# Fitting a nanobody to a strand edge of Giardia Sentrin

How does a protein grip a surface that mixes exposed backbone, nonpolar side chains and flexible lysines? The backbone needs well-aligned hydrogen bonds, the nonpolar groups need a close fit, and the charges need partners to repay the water they shed. This is the problem posed by our target, Sentrin, a SUMO-family protein from Giardia intestinalis.

The target sequence: MDDEGDVPPIERKPEAEVKPEQAQKIMIKVSDEHENAICFKVKMTTALSKVFDAYCSKNSLQRGDVRFYFNGARVSDTATPKSLDMAENDIIEVMRNQIGGH

The starting binder, a nanobody of 123 residues: EVQLLESGGGEVQPGGSLRLSCAASGFTISDYDQSWYRQAPGKQREWVSTIYKDGTTLYAESVKGRFTISRDNAKNTLYLQMSSLRAEDTAVYYCATLVPLSDNDVGEALIYWGQGTLVTVKP

In silico complex, binder last:
Amino acid sequence: MDDEGDVPPIERKPEAEVKPEQAQKIMIKVSDEHENAICFKVKMTTALSKVFDAYCSKNSLQRGDVRFYFNGARVSDTATPKSLDMAENDIIEVMRNQIGGH
Amino acid sequence: EVQLLESGGGEVQPGGSLRLSCAASGFTISDYDQSWYRQAPGKQREWVSTIYKDGTTLYAESVKGRFTISRDNAKNTLYLQMSSLRAEDTAVYYCATLVPLSDNDVGEALIYWGQGTLVTVKP
């Protein structure tokens, strides 16, 4: 009984699209306008504001000086990878407010 | 001590098949997510596939149905079975291990790379 059939294991459900479970972490990238990227491992249900805070801290940026975008839309502080339907290797773009700007 | 040793690259005709291997040492592959990436000349590195530590797999749209990622935990080896190869699959293929720096809900992760193996699909 210890063959491949005893471990249906990795199959979470018979759905057409395989996405990580809510508790599973995915790797996403946060990339600036110069294509410098930092990889983050994040749970599907964790607020992306935590990712943005970590990004800003690592780069010595003030949170209010940057905006974060996914697929061209600004990402709210309460968004999660799940709410944005993000997948492995998806990219969030960070754009600095106008340097020296208004 | 951590090493990823790739093999199985080479030249293949369109429509052909190739199996890449990545032998890991210095760590246990089932403790981390394992991925394949590729980089064609003059292009940015592109994600191909991931097998998560729980064994779940995921593929880029460009390779779904043609490539299969797998691992043999007893041999500590990651595989990429490629079939129906096309010219656009020509690239250096890298195996990669994602190592989170924390167990928190969110955290920076580092990617450890192999040296790469060249796959050339000839016309």

All structures and binding effects here are computed predictions, not measurements. Residues are numbered sequentially along each chain, without an antibody numbering scheme.

In the starting model, the binder's CDR3 loop runs along a target strand, making backbone hydrogen bonds to Cys39 and Lys41. The binder's CDR2 and nearby framework meet the target loop carrying Glu88 and Asn89. Each variant is compared with the parent sequence, meaning the best design so far, and every mutation is in the binder.

## CDR3 beside target Lys41 and Lys43

Does Asp105 to Trp improve or worsen binding? It is predicted to worsen it. Asp105 lies against target Lys43, forming both a backbone hydrogen bond and a salt bridge. Tryptophan removes the negative charge and adds a large ring, either of which could be costly. The variant has no reliable pose, so its new contacts are unknown.

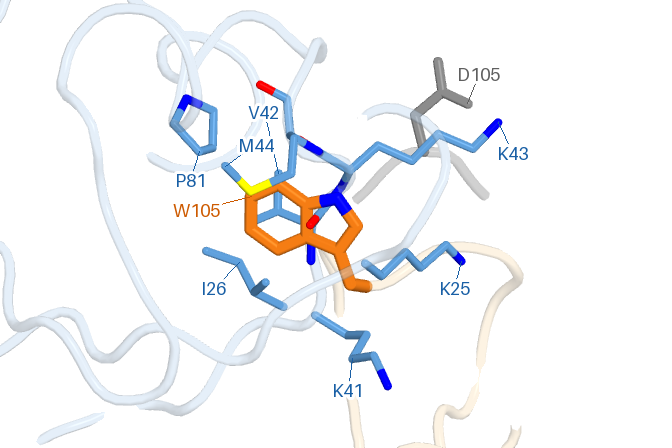
Asp105 to Trp laid onto the parent's pose, with the old side chain gray, the new one orange, and target residues, including Lys41, Val42 and Lys43, blue. In every panel, a dashed line is a polar contact in that particular model; the description keeps to bonds found in a majority of the models.

Is Asp105 to Tyr an upgrade or a downgrade? A predicted downgrade, again without a dependable pose. Tyrosine's hydroxyl can form hydrogen bonds, but it cannot replace the charge that pairs with target Lys43. Both aromatic replacements fare poorly, suggesting that a compact acid suits this lysine-rich neighborhood, and Asp105 stays.

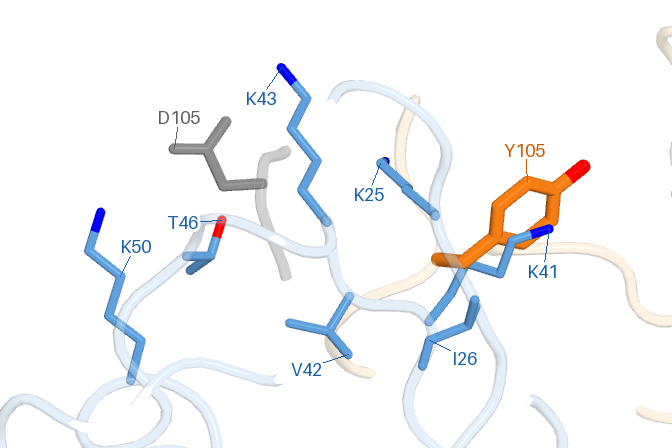
Asp105 to Tyr overlaid on the parent's pose, near target Lys43, Thr46 and Lys50.

If we can afford only variants that improve binding, does Pro100 to Thr qualify? It doesn't; predicted binding is about flat. Threonine rests against target Lys41 just as proline does, so the rigid ring seems dispensable. Elsewhere, binder Val106 gains contact with target Phe40 and binder Ala109 with target Cys39, to no evident benefit. We keep proline.

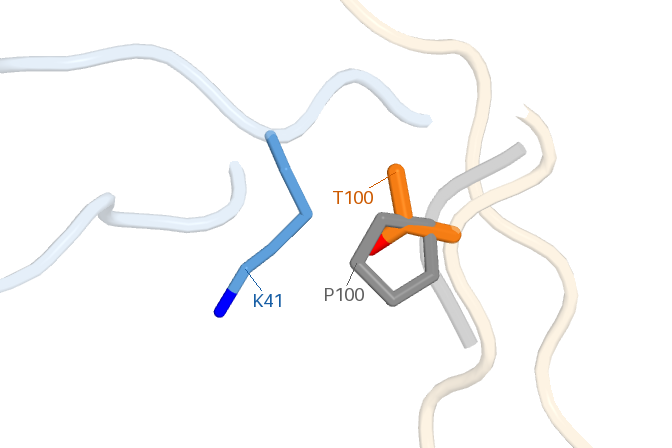
Pro100 to Thr beside target Lys41.

## The strand face around target Met27 and Cys39

Is Leu98 to Gly, together with Ala109 to Phe, worth pursuing? No, it is expected to bind far worse. In the parent sequence, Leu98 covers target Met27 and Lys41, while Ala109 pairs its backbone with target Cys39. Glycine may leave a hollow and phenylalanine may crowd the strand, but with simultaneous changes and no trustworthy pose we cannot divide the blame.

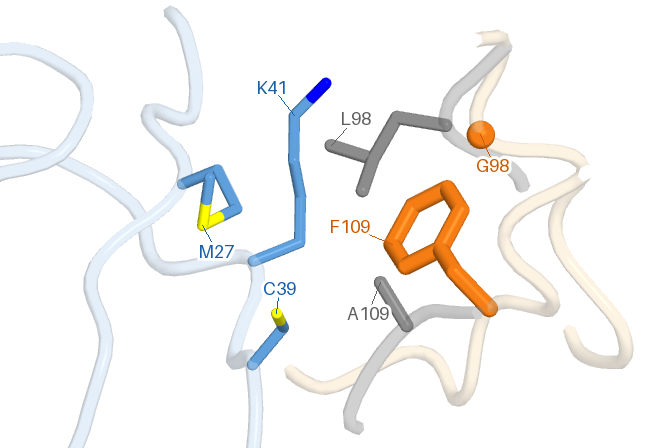
Leu98 to Gly and Ala109 to Phe laid onto the parent's pose, with target Met27, Cys39 and Lys41.

Is Gly107 to Met, combined with Glu108 to Leu, bad news for binding? Yes, the prediction is worse, and the variant's placement is uncertain. Gly107 makes a backbone hydrogen bond with target Lys41. Glu108 lies against target Ile38 and Lys58 and forms a salt bridge with the latter. Leucine cannot supply that charge, and methionine adds bulk beside the strand, so either could be responsible.

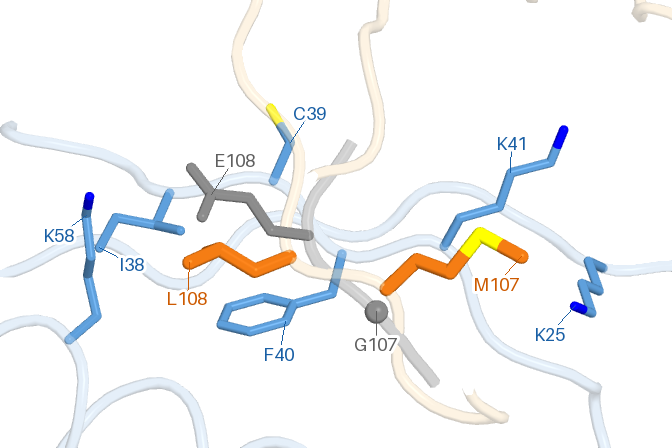
Gly107 to Met and Glu108 to Leu, with target Ile38, Phe40, Lys41 and Lys58.

Does Ile111 to Trp strengthen or weaken binding? It weakens predicted binding greatly. Ile111 sits against target Cys39, whereas the tryptophan variant cannot be placed with confidence. Both side chains are hydrophobic, so the likelier difficulty is shape: a broad, rigid indole may not fit where a compact branched chain does.

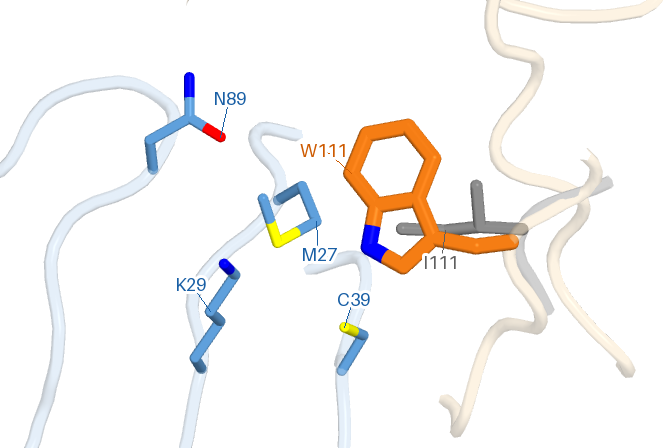
Ile111 to Trp among target Met27, Lys29, Cys39 and Asn89.

Is Thr56 to Phe with Leu98 to Met a step up or a step down? A step down in modelled binding, with no clear pose. Thr56, in CDR2, only grazes target Val18, while Leu98 contacts target Met27 and Lys41. Flexible methionine might fill that space less well, or phenylalanine might be awkward at the rim. The pair does not separate these explanations.

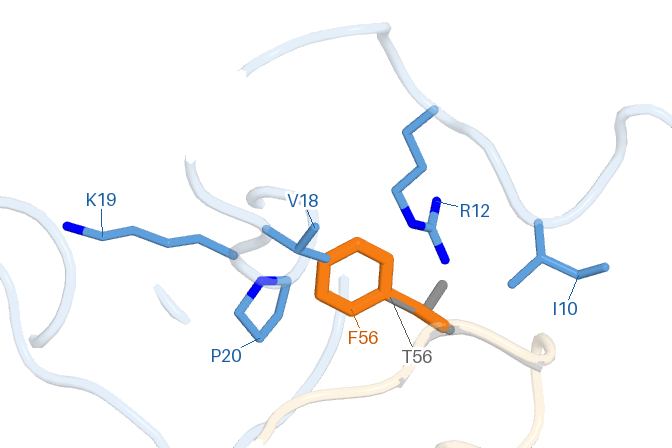
Thr56 to Phe overlaid on the parent's pose, near target Val18, Lys19 and Pro20.

## The flanking target lysines, Lys25 and Lys58

On a budget reserved for better binders, does Asn104 to Val make the cut? It doesn't; computed binding goes down. Asn104 hydrogen-bonds to target Lys25 through its backbone, which valine could in principle also do, so the contact alone does not explain the loss. Valine branches close to the main chain and may disfavor the loop's shape, though there is no firm pose to check.

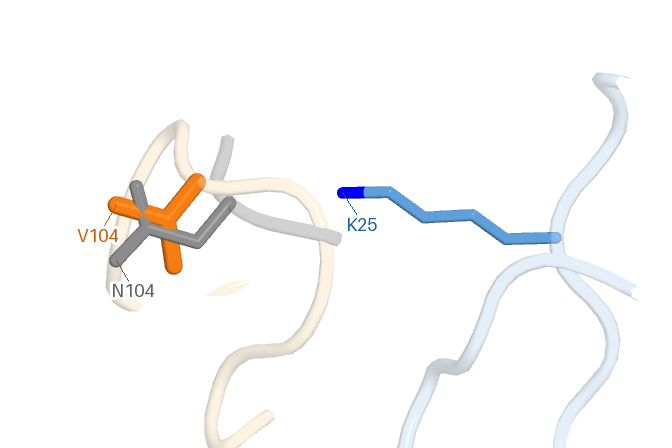
Asn104 to Val laid onto the parent's pose, beside target Lys25.

Is Glu108 to Asp worth following up? No, its predicted binding is far worse, and its pose is unresolved. Aspartate keeps the charge but is one methylene shorter. Glutamate stretches along target Ile38 to pair with Lys58 on the target helix, so reach probably matters here. A substitution that looks conservative in a sequence can be severe at an interface.

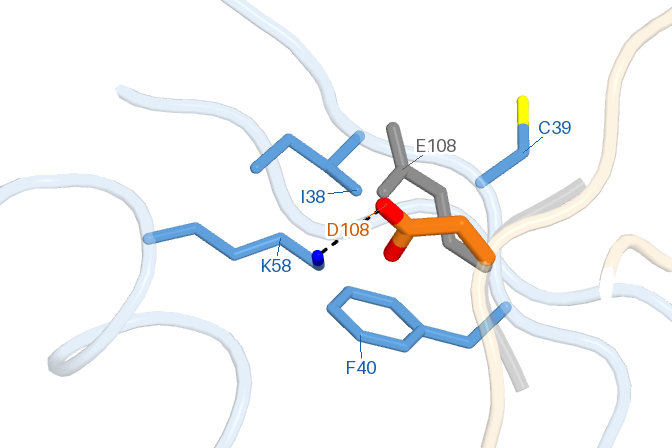
Glu108 to Asp with target Ile38, Cys39, Phe40 and Lys58.

Does Asp103 to Tyr spell bad news? Yes, binding is predicted to fall, and no convincing pose emerges. Asp103 contacts target Lys25 through a backbone hydrogen bond, which gives no direct reason to prefer its side chain. A general attraction between the acid and nearby lysines is one possibility. The starting design remains the parent sequence.

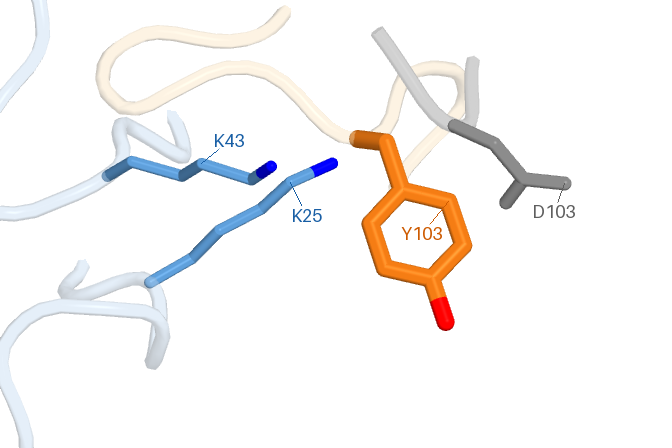
Asp103 to Tyr overlaid on the parent's pose, with target Lys25 and Lys43.

## The paired strand and the target's Glu88 loop

Does Ala109 to Val improve binding or worsen it? It improves predicted binding by a large margin. Valine preserves alanine's backbone hydrogen bond with target Cys39 and adds packing against target Met27, Cys39, Phe40 and Lys41. Its extra methyl groups plausibly fill space that alanine leaves open, and valine is also comfortable in an extended strand.

The neighbors adjust. Binder Val106 gains contact with target Phe40, binder Leu98 loses contact with target Lys41, and binder Glu108 stops packing against target Lys58 while keeping the salt bridge. Val109 becomes part of the parent sequence.

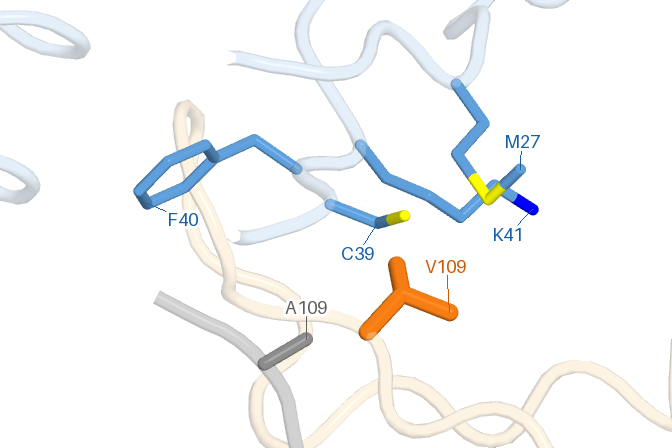
Ala109 to Val among target Met27, Cys39, Phe40 and Lys41.

Would you call Glu108 to Pro an upgrade or a downgrade? The prediction is a steep downgrade, with no reliable pose. Glu108 now lies against target Ile38 and Phe40 while pairing with target Lys58. Proline removes the acid and constrains the backbone between the strand-pairing residues. Taken with the aspartate result, this suggests that the position needs a long, acidic side chain.

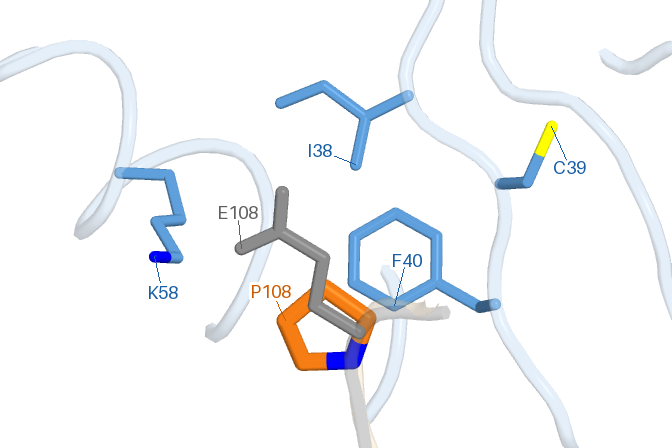
Glu108 to Pro beside target Ile38, Cys39, Phe40 and Lys58.

If only gains earn a place, does Thr50 to Lys plus Asn104 to Trp qualify? It qualifies; predicted binding goes up. Binder Thr50 scarcely reaches target Glu88 and Asn89, whereas lysine lies against Glu88 and forms a salt bridge with it. Trp104 retains the backbone hydrogen bond to target Lys25. Binder Tyr52 also gains a hydrogen bond to the backbone of that Lys25, and binder Pro100 picks up contact with target Lys41.

The new salt bridge is an attractive explanation, but neither mutation is tested alone. Both are carried forward.

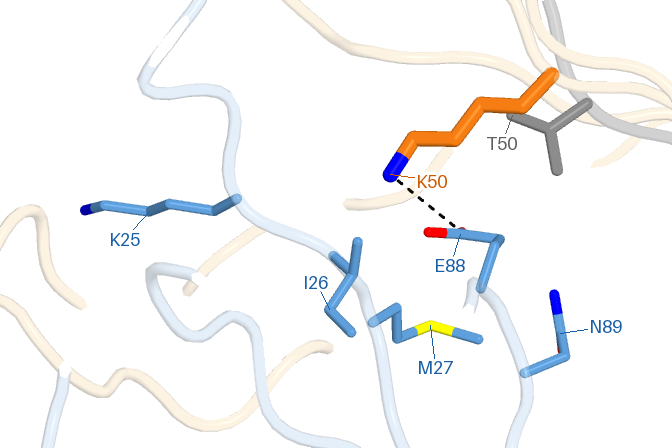
Thr50 to Lys with target Met27, Glu88 and Asn89.

Is Val109 to Tyr a variant to pursue? No, it is modelled as binding far worse and cannot be positioned reliably. Valine nestles among target Met27, Cys39, Phe40 and Lys41, where an aromatic ring probably cannot fit without disturbing the backbone pairing. The earlier phenylalanine variant agrees, although it carries a second mutation. Alanine appears too small here and tyrosine too large.

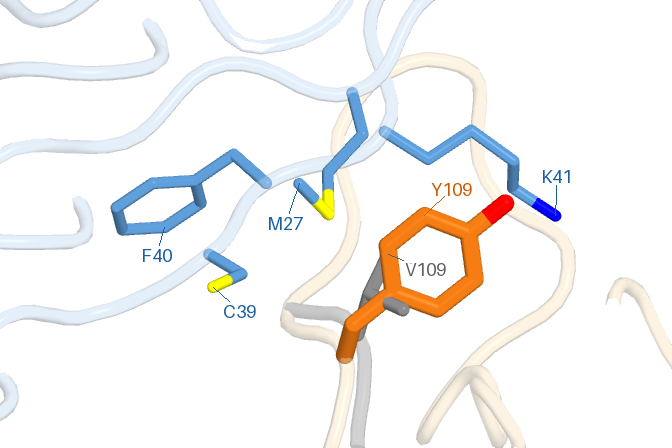
Val109 to Tyr with target Met27, Cys39, Phe40 and Lys41.

Should we take Gly107 to Trp as bad news? Yes, predicted binding drops sharply. Tryptophan keeps the backbone hydrogen bond with target Lys41 and even adds packing against it. However, binder Pro100 loses its contact with that lysine, and binder Asp103 and Trp104 lose their backbone hydrogen bonds to target Lys25. The large ring seems to gain its own contact at the expense of the surrounding loop.

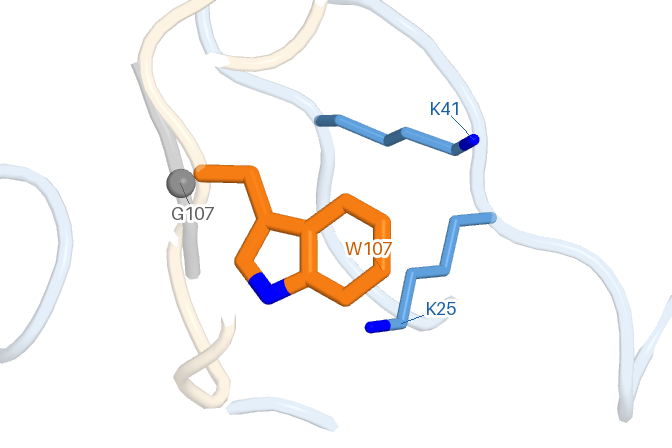
Gly107 to Trp near target Lys25 and Lys41.

## The CDR2 rim and the CDR3 strand

Does Asp54 to Lys help or hurt binding? It hurts badly in the prediction. Asp54 has no persistent target contact and the variant has no secure pose, so contacts do not explain this result. Reversing a charge might alter CDR2's shape or its longer-range attraction to a lysine-rich site, but that is conjecture.

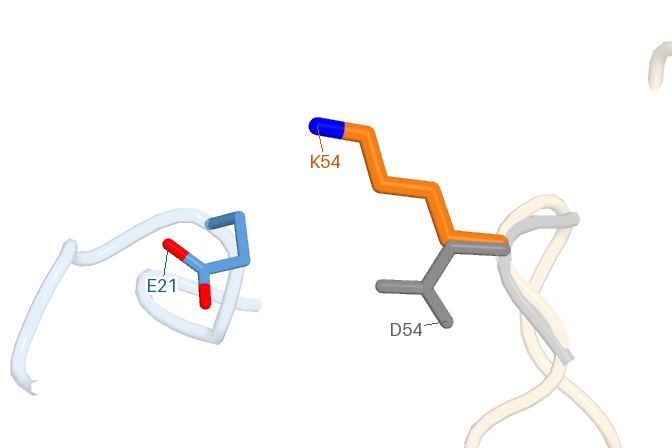
Asp54 to Lys laid onto the parent's pose, with target Glu21.

Is Thr56 to His with Ile111 to Trp an upgrade or a downgrade? A large predicted downgrade, with the binding geometry left uncertain. In the current parent sequence, Thr56 brushes target Gln24 and Ile111 rests against target Met27. Trp111 is the stronger suspect because it fares so poorly alone in the starting design, although histidine may contribute.

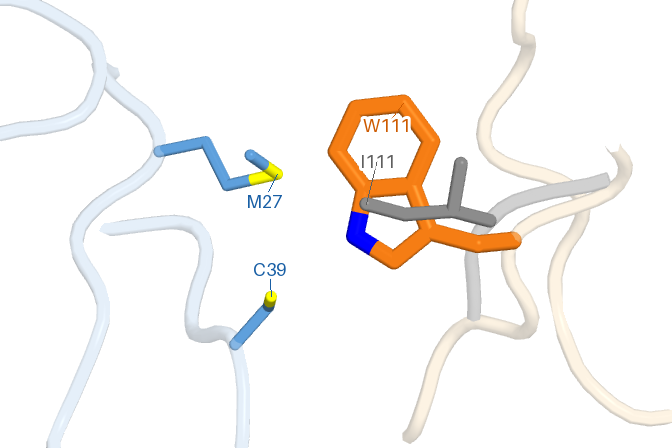
Ile111 to Trp overlaid on the parent's pose, beside target Met27 and Cys39.

With funds only for improvements, does Gly107 to Ser qualify? It does; computed binding rises. Serine keeps the backbone hydrogen bond with target Lys41 and adds no new target contact, while binder Asp103 loses its hydrogen bond to target Lys25. The contacts therefore do not account for the gain. Perhaps serine limits glycine's flexibility without the bulk of methionine or tryptophan. Ser107 joins the parent sequence.

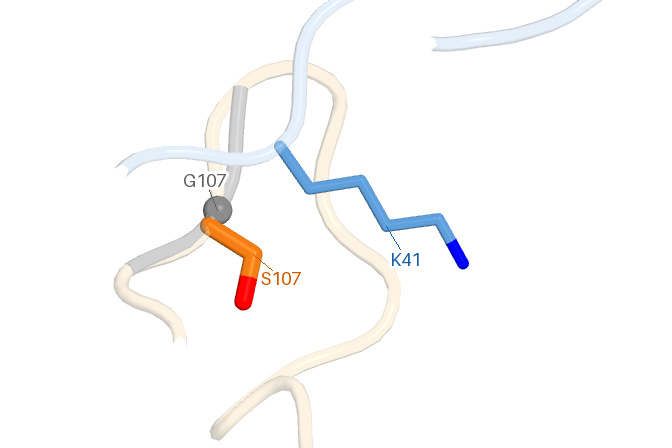
Gly107 to Ser beside target Lys41.

Is Thr56 to Ser worth pursuing? Not for binding, which is predicted to be about unchanged. Thr56 now hydrogen-bonds to target Gln24 and packs against it, while serine makes only glancing contact. That this loss matters so little suggests that the rim interaction contributes modestly at most. Threonine stays.

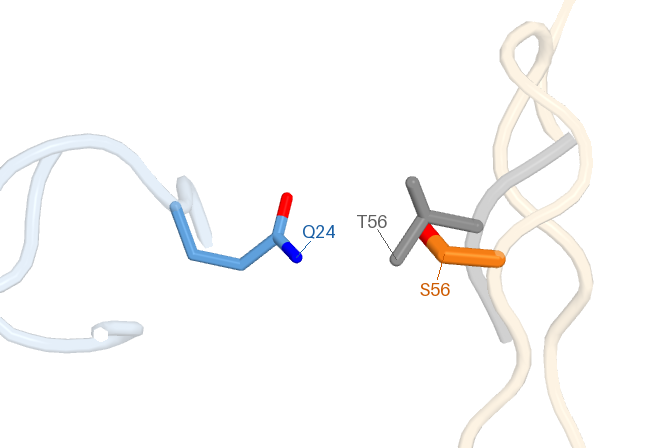
Thr56 to Ser beside target Gln24.

## The whole interface

The best design overall carries Thr50 to Lys, Asn104 to Trp, Gly107 to Ser and Ala109 to Val. It is predicted to bind far better than the start, and its interface is modelled with confidence.

Its sequence: EVQLLESGGGEVQPGGSLRLSCAASGFTISDYDQSWYRQAPGKQREWVSKIYKDGTTLYAESVKGRFTISRDNAKNTLYLQMSSLRAEDTAVYYCATLVPLSDWDVSEVLIYWGQGTLVTVKP

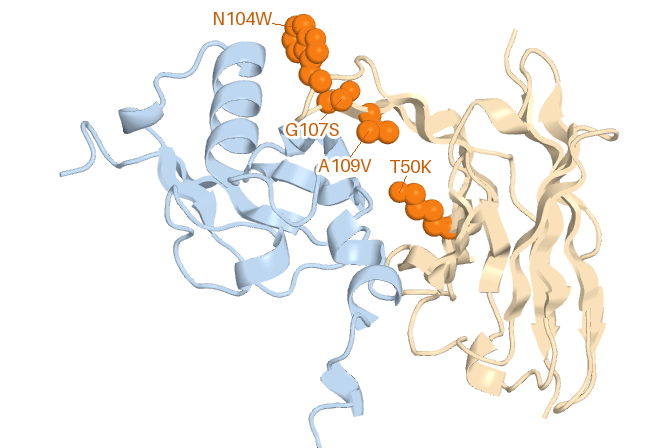
The final complex, with the target pale blue, the binder pale orange, and side chains that differ from the start as orange spheres.

So what does this target want from a binder? At the center, the predictions favor a CDR3 whose backbone pairs with target Cys39 and Lys41, with a small serine at binder position 107 and a compact, branched valine at 109. Medium-sized aliphatic residues surround them: binder Leu98 and Ile111 cover target Met27, and binder Val106 meets target Phe40, Lys50 and Val51.

Around that center, they favor complementary charges with enough reach. Binder Glu108 pairs with target Lys58, and binder Asp105 pairs with a target lysine, Lys43 at the start and Lys50 in the final model. The binder's own Lys50, favored in combination with Trp104, pairs with target Glu88. Binder Tyr37 and Trp47 hold the same target loop through Asn89, while binder Tyr52 meets target Gln24 and Lys25.

The predictions tolerate threonine at binder position 100 and serine at 56. They count against valine at 104, against shortening or removing the acid at 108, and against trading the aspartates at 103 and 105 for aromatics or the one at 54 for lysine. Along the strand, they strongly disfavor large aromatic rings at 107, 109 and 111, where a close fit appears to matter more than added surface.